Engineer: The target is the LPS export ABC transporter periplasmic protein LptC, from Rhodocyclales.

Target sequence: MAVPVDRLYPLIAIAALAAATVWLERVATGENDRPAADVRIEPDFIGAHIRMVSFKEDGRQHYELLADRIIHHPVDDRTEFENPRITYVRQDLPLTIRARHGESIDKGEQVFLTGNVQVFRDAAKEDERMHLDSDSLTLWPKEERAESSDPVAIRQGSTSAHADGMVADNLGGSLLLKGNTRVTIPRSTRNPS

Starting minibinder: GKTLTIDEDDDEITFTLGDDDGSDAELLLNFEYYYDDGDDYSVIWVYFEDDDGNLLRVRIVQN

Modelled complex:
């Protein structure tokens, strides 16, 4: 099912509110008593220990982004993140994405992650736990879609996969592997002894 | 051309995607989880389409 346009507006509004919240936080702390004028630097926002929260149309929390530092560039509305951590809050299977560097554009419609990118899904059952490693990952957070054109290594339970790239659809539970692909899936053991 | 090699033994099934001419070969995995009061299992679907449009679908059940 395609995501209708009117379901996109709440995510866009939350992304804009998150940016405004970072700005207000800096103003409230007095750091903007002399904004930008003291330092002739683009960008216009520098924040530390930032938490951004996105909500779905039904009012439930969709995902949370934490970063050690945020730098916003108003000209192209680009935001840079240091050590970003994105968590999709699902009832019992949270998905966390970490990297050393990140950059969002179009008010969070796309996020580019680089530097030791790791995706982890925790779960009580081993075969539901998943770990993915790559040098880079492009996210569409609203669609819970991710892509990489760098080598990926994936482990879910005892299943392992390697490829030169991938496209993941978290909502559909699918993983498309591209190039030099090797997938090893353990057989169900019927140990007769 | 696109090729898929499946190697089976007692412990595991390995899918290896071949690229004998630099083609854009792809392998699609789909994960399903079923919860039934102490009888939980998961299913991994493996999909492959060759150059002629023939579809291969493998269902792997895990407990």
């Amino acid at each position: 099912m395609a995501v209708p346009v009117d379901r996109l507006y709440p995510l866009i509004a939350i992304a804009a509110l998150a940016a405004a919240t970072v700005w207000l936080e800096r103003v409230a702390t007095g750091e903007n008593d002399r904004p930008a004028a003291d330092v002739r630097i683009e960008p216009d926002f520098i924040g530390a220990h930032i938490r951004m929260v996105s909500f779905k149309e039904d009012g439930r929390q969709h995902y949370e982004l934490l970063a050690d530092r945020i730098i916003h560039h108003p000209v192209d509305d680009r935001t840079e993140f240091e050590n970003p951590r994105i968590t999709y809050v699902r009832q019992d299977l949270p998905l966390t994405i970490r990297a050393r560097h990140g950059e969002s554009i179009d008010k969070g419609e796309q996020v580019f992650l680089t530097g030791n990118v790791q995706v982890f899904r925790d779960a009580a059952k081993e075969d539901e736990r998943m770990h993915l490693d790559s040098d880079s990952l492009t996210l569409w957070p609203k669609e819970e879609r991710a892509e990489s054109s760098d080598p990926v290594a994936i482990r879910q339970g005892s299943t392992s996969a390697h490829a030169d790239g991938m496209v993941a659809d978290n909502l559909g539970g699918s993983l498309l592997l591209k190039g030099n692909t090797r997938v090893t899936i353990p057989r169900s053991t019927r140990n007769p002894s | 051309g696109k090729t898929l090699t499946i190697d089976e033994d007692d412990d595991e099934i390995t899918f290896t995607l071949g690229d004998d001419d630099g083609s854009d070969a792809e392998l699609l995995l789909n994960f399903e989880y079923y919860y039934d009061d102490g009888d939980d299992y998961s299913v991994i679907w493996v999909y492959f389409e060759d150059d002629d449009g023939n579809l291969l679908r493998v269902r792997i059940v895990q407990n």

Analyst: Every structure and outcome here is a computed prediction, not a measurement.

Engineer: Does aspartate in place of the binder's Leu29 affect binding?

Analyst: It seems to: predicted binding weakens sharply. Leu29, in strand 3, pairs its backbone with target Leu175 and nestles against Leu175, Leu177 and Val183. The variant has no reliable bound arrangement, probably because burying a charge among these hydrophobic residues is costly.

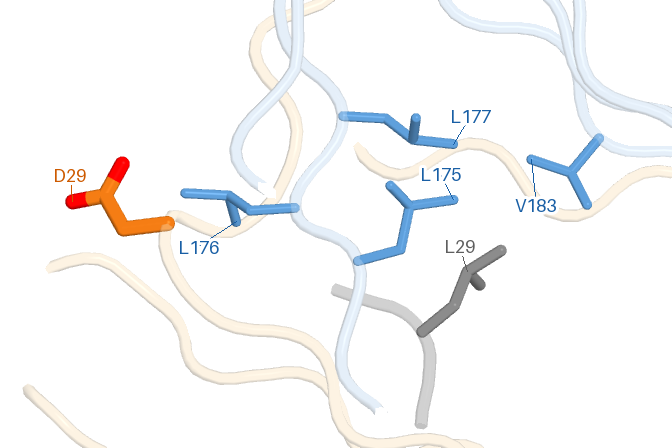
Aspartate (orange) in place of Leu29 (gray), overlaid on the earlier pose, with target Leu175, Leu177 and Val183 (blue). Only one of the repeated predictions is pictured each time, with dashes for its possible hydrogen bonds; only those that persist from model to model count as bonds in the text.

Engineer: Threonine in place of Gly18: tighter, looser or the same?

Analyst: Tighter, by prediction. This strand 2 glycine has no lasting target contact. Threonine grazes target Asn180, and neighbouring binder Asp19 gains a backbone hydrogen bond to that residue. A branched side chain may steady the strand. This design becomes the current lead.

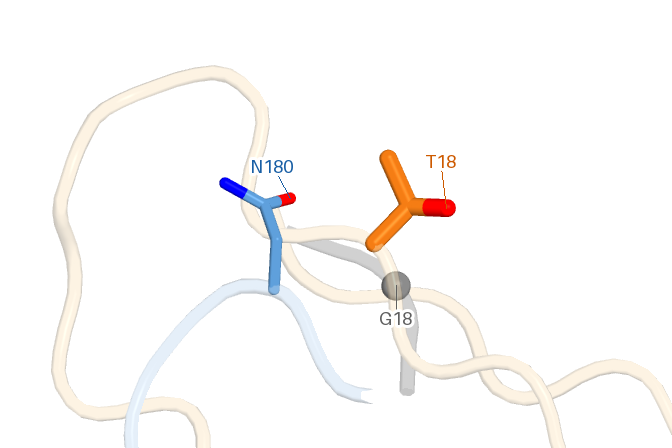
Threonine in place of Gly18, beside target Asn180.

Engineer: With glutamine in place of Glu8, would the binder lose grip?

Analyst: No, its modelled grip stays about the same. In strand 1, a salt bridge to target Arg187 becomes a hydrogen bond, which apparently suffices. The lead keeps Glu8.

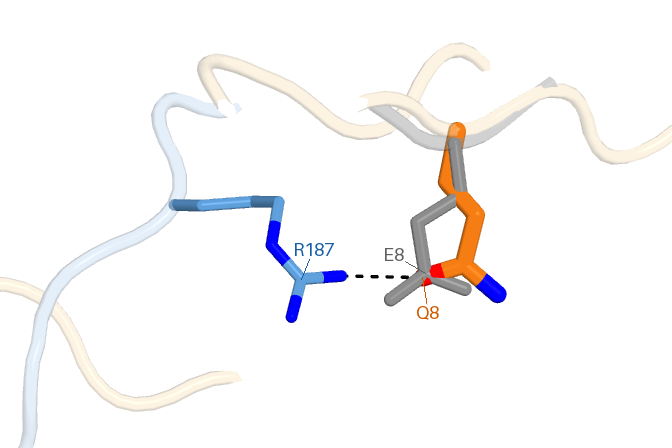
Glutamine in place of Glu8, beside target Arg187.

Engineer: Which way does asparagine in place of Asp19 push binding?

Analyst: Steeply downward, in the prediction. The backbone bond to target Asn180 survives, but contact with Gly179 goes. Along strand 2, binder Thr16 and Leu17 also lose side-chain contacts with target Arg182 and Thr181. Since the shape hardly changes, the negative charge may matter.

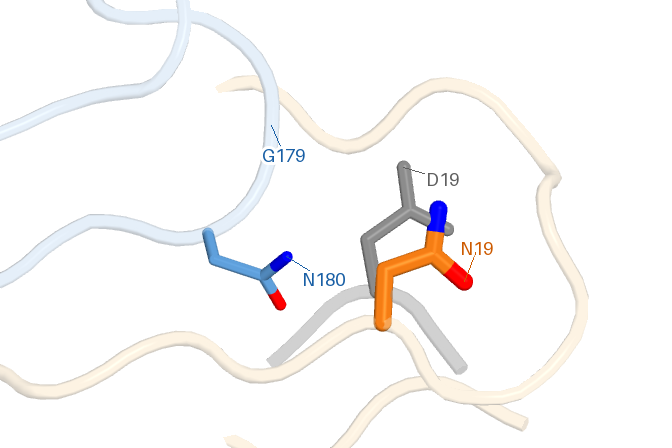
Asparagine in place of Asp19, with target Gly179 and Asn180.

Engineer: Tell me whether leucines in place of both Glu8 and Glu26 affect binding.

Analyst: They seem to: computed binding is far weaker. In the lead, Glu8 pairs with target Arg187, and Glu26, in strand 3, rests on target Leu176. The variant yields no dependable complex, and neither change can be blamed alone.

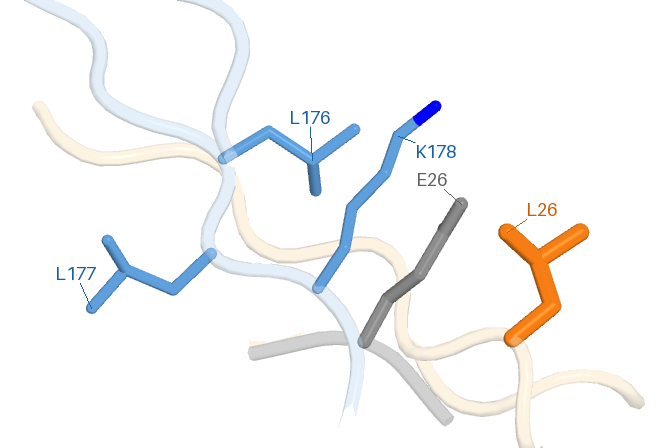
Leucine in place of Glu26, overlaid on the earlier pose, with target Leu176 and Lys178.

Engineer: What is the verdict on histidine in place of Tyr33?

Analyst: About the same predicted binding. This strand 3 tyrosine only brushes target Gln156, so little seems lost when histidine makes no stable contact. Tyr33 stays.

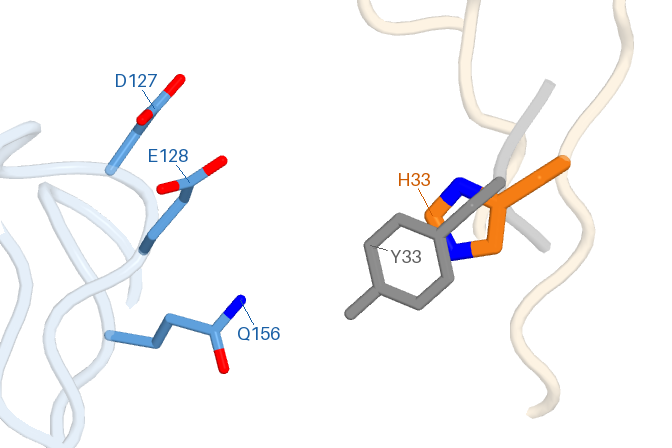
Histidine in place of Tyr33, with target Asp127, Glu128 and Gln156.

Engineer: Would tyrosine in place of Leu28 loosen the grip?

Analyst: No, the expected grip is similar. Either side chain lies against target Leu176 from strand 3. Binder Phe31 and Tyr35 gain contacts without evident benefit, and the lead stands.

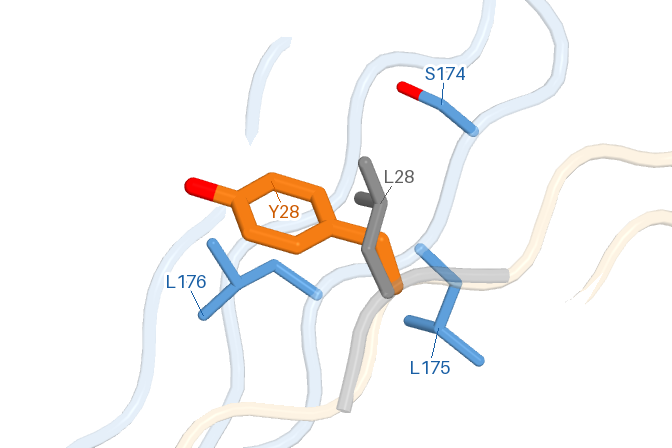
Tyrosine in place of Leu28, with target Ser174, Leu175 and Leu176.

Engineer: In which direction does glutamine in place of Leu28 move binding?

Analyst: Neither; the prediction stays roughly put. Glutamine also leans on target Leu176, suggesting that this position accepts polar and hydrophobic side chains alike. Leu28 remains.

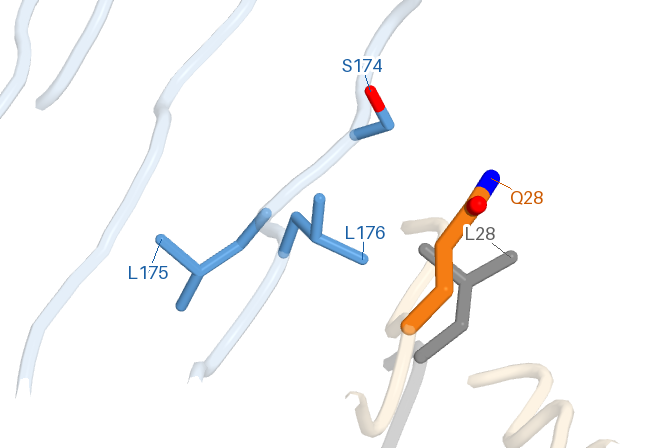
Glutamine in place of Leu28, with target Ser174, Leu175 and Leu176.

Engineer: Does proline in place of Asp11 affect binding?

Analyst: Apparently: modelled binding weakens greatly. This loop position keeps its backbone hydrogen bond with target Arg187, though binder Asp19 loses its bond to target Asn180. The local contacts don't explain the drop; proline's rigidity or the lost charge might.

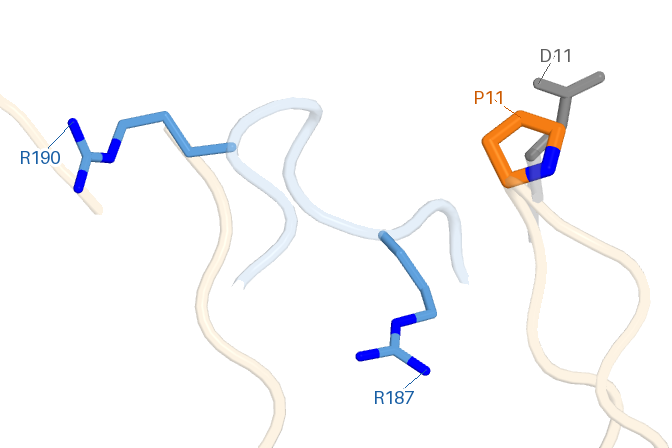
Proline in place of Asp11, with target Arg187 and Arg190.

Engineer: Tryptophan in place of Glu26: tighter, looser or the same?

Analyst: Much looser, by prediction. Glutamate lies against target Leu176, whereas the variant finds no convincing placement. Both designs with a hydrophobic residue here fare badly, so a charge near target Lys178 may be useful.

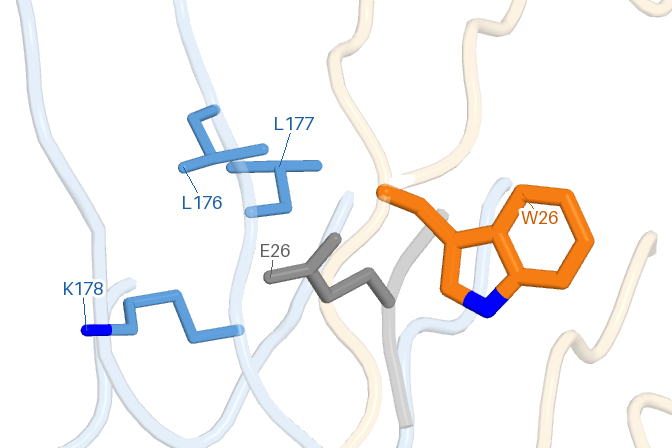
Tryptophan in place of Glu26, overlaid on the earlier pose, with target Leu176 and Lys178.

Engineer: Would a design with aspartate in place of Glu12 lose grip?

Analyst: No, its computed grip holds about level. The shorter acid still reaches target Thr184 from strand 2. The change is not carried forward.

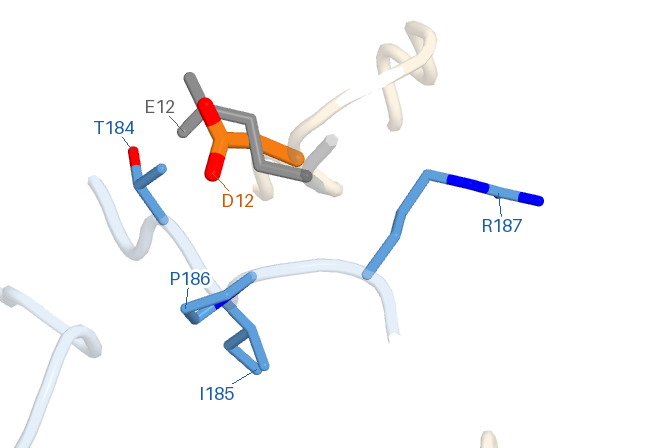
Aspartate in place of Glu12, with target Thr184 through Arg187.

Engineer: Which way does glutamate in place of Asn30 push binding?

Analyst: Upward, in the prediction. This strand 3 position trades a hydrogen bond to the backbone of target Gly173 for packing against Ser174. Binder Phe31 gains contact with target Gln156, and binder Tyr33 and Ser42 with target Asp127, so the benefit may be indirect. This is now the current lead.

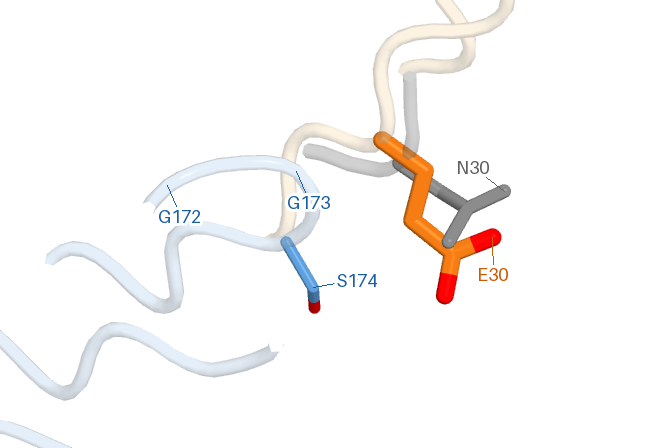
Glutamate in place of Asn30, with target Gly172, Gly173 and Ser174.

Engineer: Tell me whether phenylalanine in place of Glu12, with arginine in place of Val58, affects binding.

Analyst: It seems to: predicted binding improves. Where glutamate meets only target Thr184, the ring spreads across Ser158, Thr184 and Pro186. In strand 5, Val58 has no steady target contact, and its replacement brings a like charge near target Arg187. The ring's broader packing is the more plausible cause, but neither change is tested alone. Both enter the current lead.

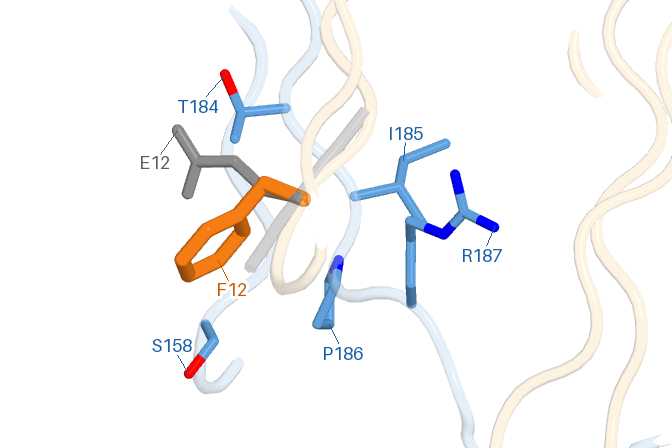
Phenylalanine in place of Glu12, with the old binder overlaid on the new pose, beside target Ser158, Thr184 and Pro186.

Engineer: Give a verdict on tyrosine in place of Phe15 together with leucine in place of Phe31.

Analyst: Looser, as modelled. In strand 2, tyrosine preserves the contacts with target Val183 and Ile185. In strand 3, leucine keeps the backbone bond to target Gly173 but loses the ring's packing against Tyr9, Pro10, Leu11, Ser174 and Leu175. That loss is the likelier cause, though the changes are not separated.

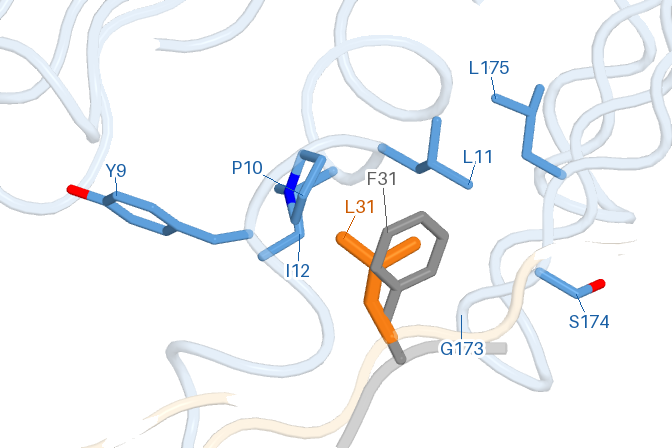
Leucine in place of Phe31, with target Tyr9, Pro10, Leu11, Ser174 and Leu175.

Engineer: Would threonine in place of Glu30 cost any grip?

Analyst: No, the expected grip is much the same. Both residues only skim target Gly173 and Ser174 here, so glutamate's charge appears inessential. The lead keeps Glu30.

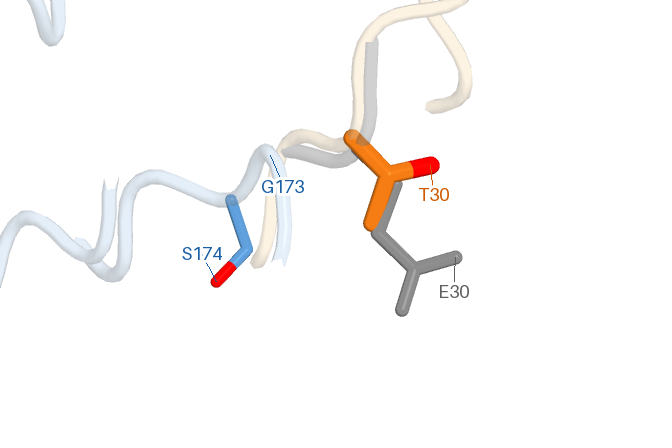
Threonine in place of Glu30, with target Gly173 and Ser174.

Engineer: Where does leucine in place of Asp19 send binding?

Analyst: Downward, by prediction. Leucine retains the contacts with target Gly179 and Asn180 and even adds packing, so contacts don't account for it. Like asparagine, it removes the negative charge, which may be the shared cost.

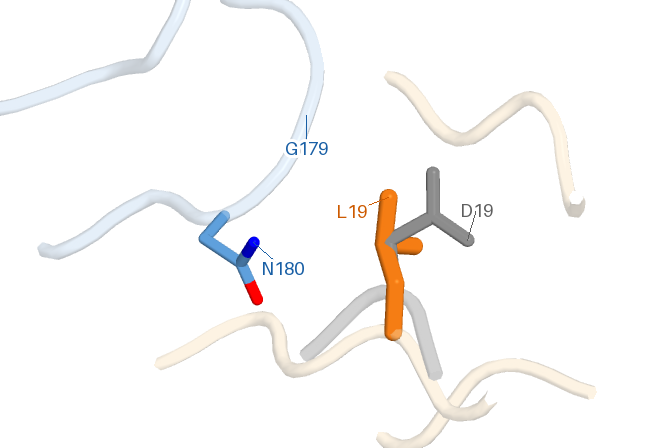
Leucine in place of Asp19, with target Gly179 and Asn180.

Engineer: Does arginine in place of Leu27 affect binding?

Analyst: It appears to: computed binding falls sharply. Leu27 pairs its strand 3 backbone with target Leu177 and tucks against Thr181 and Val183. No trustworthy complex emerges with arginine, whose long, charged side chain probably suits that spot poorly.

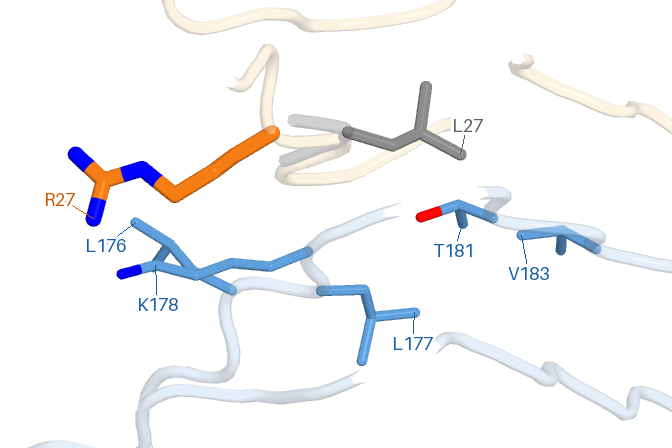
Arginine in place of Leu27, overlaid on the earlier pose, with target Leu177, Thr181 and Val183.

Engineer: Valine in place of Ile44, plus glutamate in place of Asn63: tighter, looser or the same?

Analyst: About the same, as predicted. The smaller valine in strand 4 scarcely reaches target Ile185, while the terminal glutamate keeps a hydrogen bond to target Ser188 and adds packing there. The effects may be small or may cancel. Neither change is kept.

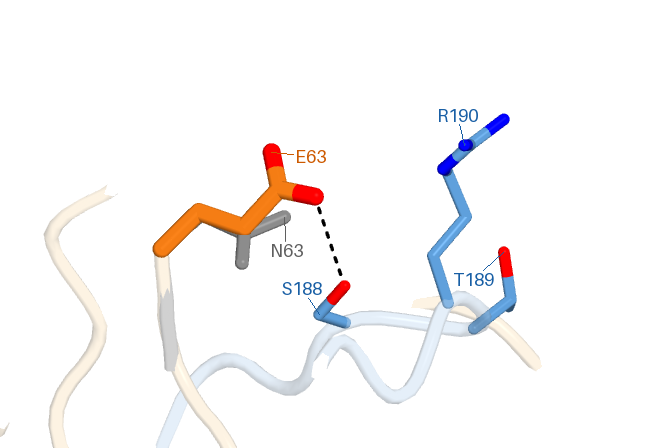
Glutamate in place of Asn63, with target Ser188, Thr189 and Arg190.

Engineer: Which design is best overall?

Analyst: The one carrying Phe12, Thr18, Glu30 and Arg58, which is predicted to bind far better than the start.

Its sequence: GKTLTIDEDDDFITFTLTDDDGSDAELLLEFEYYYDDGDDYSVIWVYFEDDDGNLLRRRIVQN

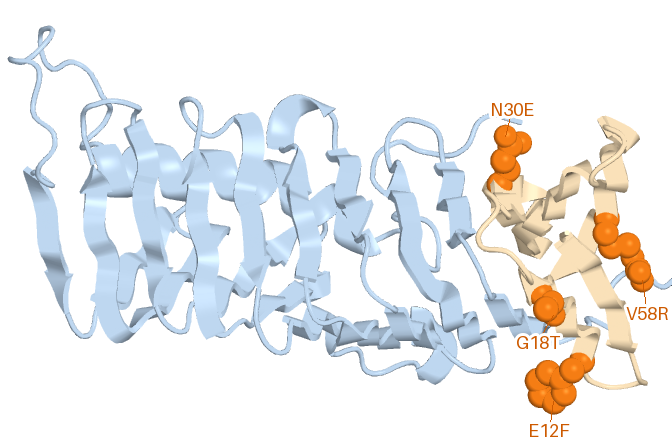
The whole complex, with the target pale blue, the binder pale orange and side chains differing from the start as orange spheres.

Engineer: What does this target want from a binder?

Analyst: The predictions favor backbone pairing along two target strands: binder residues 13, 15 and 17 with target Ile185, Val183 and Thr181, and binder residues 27, 29 and 31 with target Leu177, Leu175 and Gly173.

On the binder, they favor hydrophobic side chains at 27 and 29, acids at 19 and 26, and threonine over glycine at 18. At 30, glutamate outperforms asparagine, and threonine does about as well as glutamate. Phenylalanine looks useful at 12 and 31, although that evidence comes from paired changes.

There is room for glutamine at 8, tyrosine or glutamine at 28, and histidine at 33. The predictions argue against charge at 27 or 29, proline at 11, removing the acid at 19, and a bulky hydrophobic side chain at 26.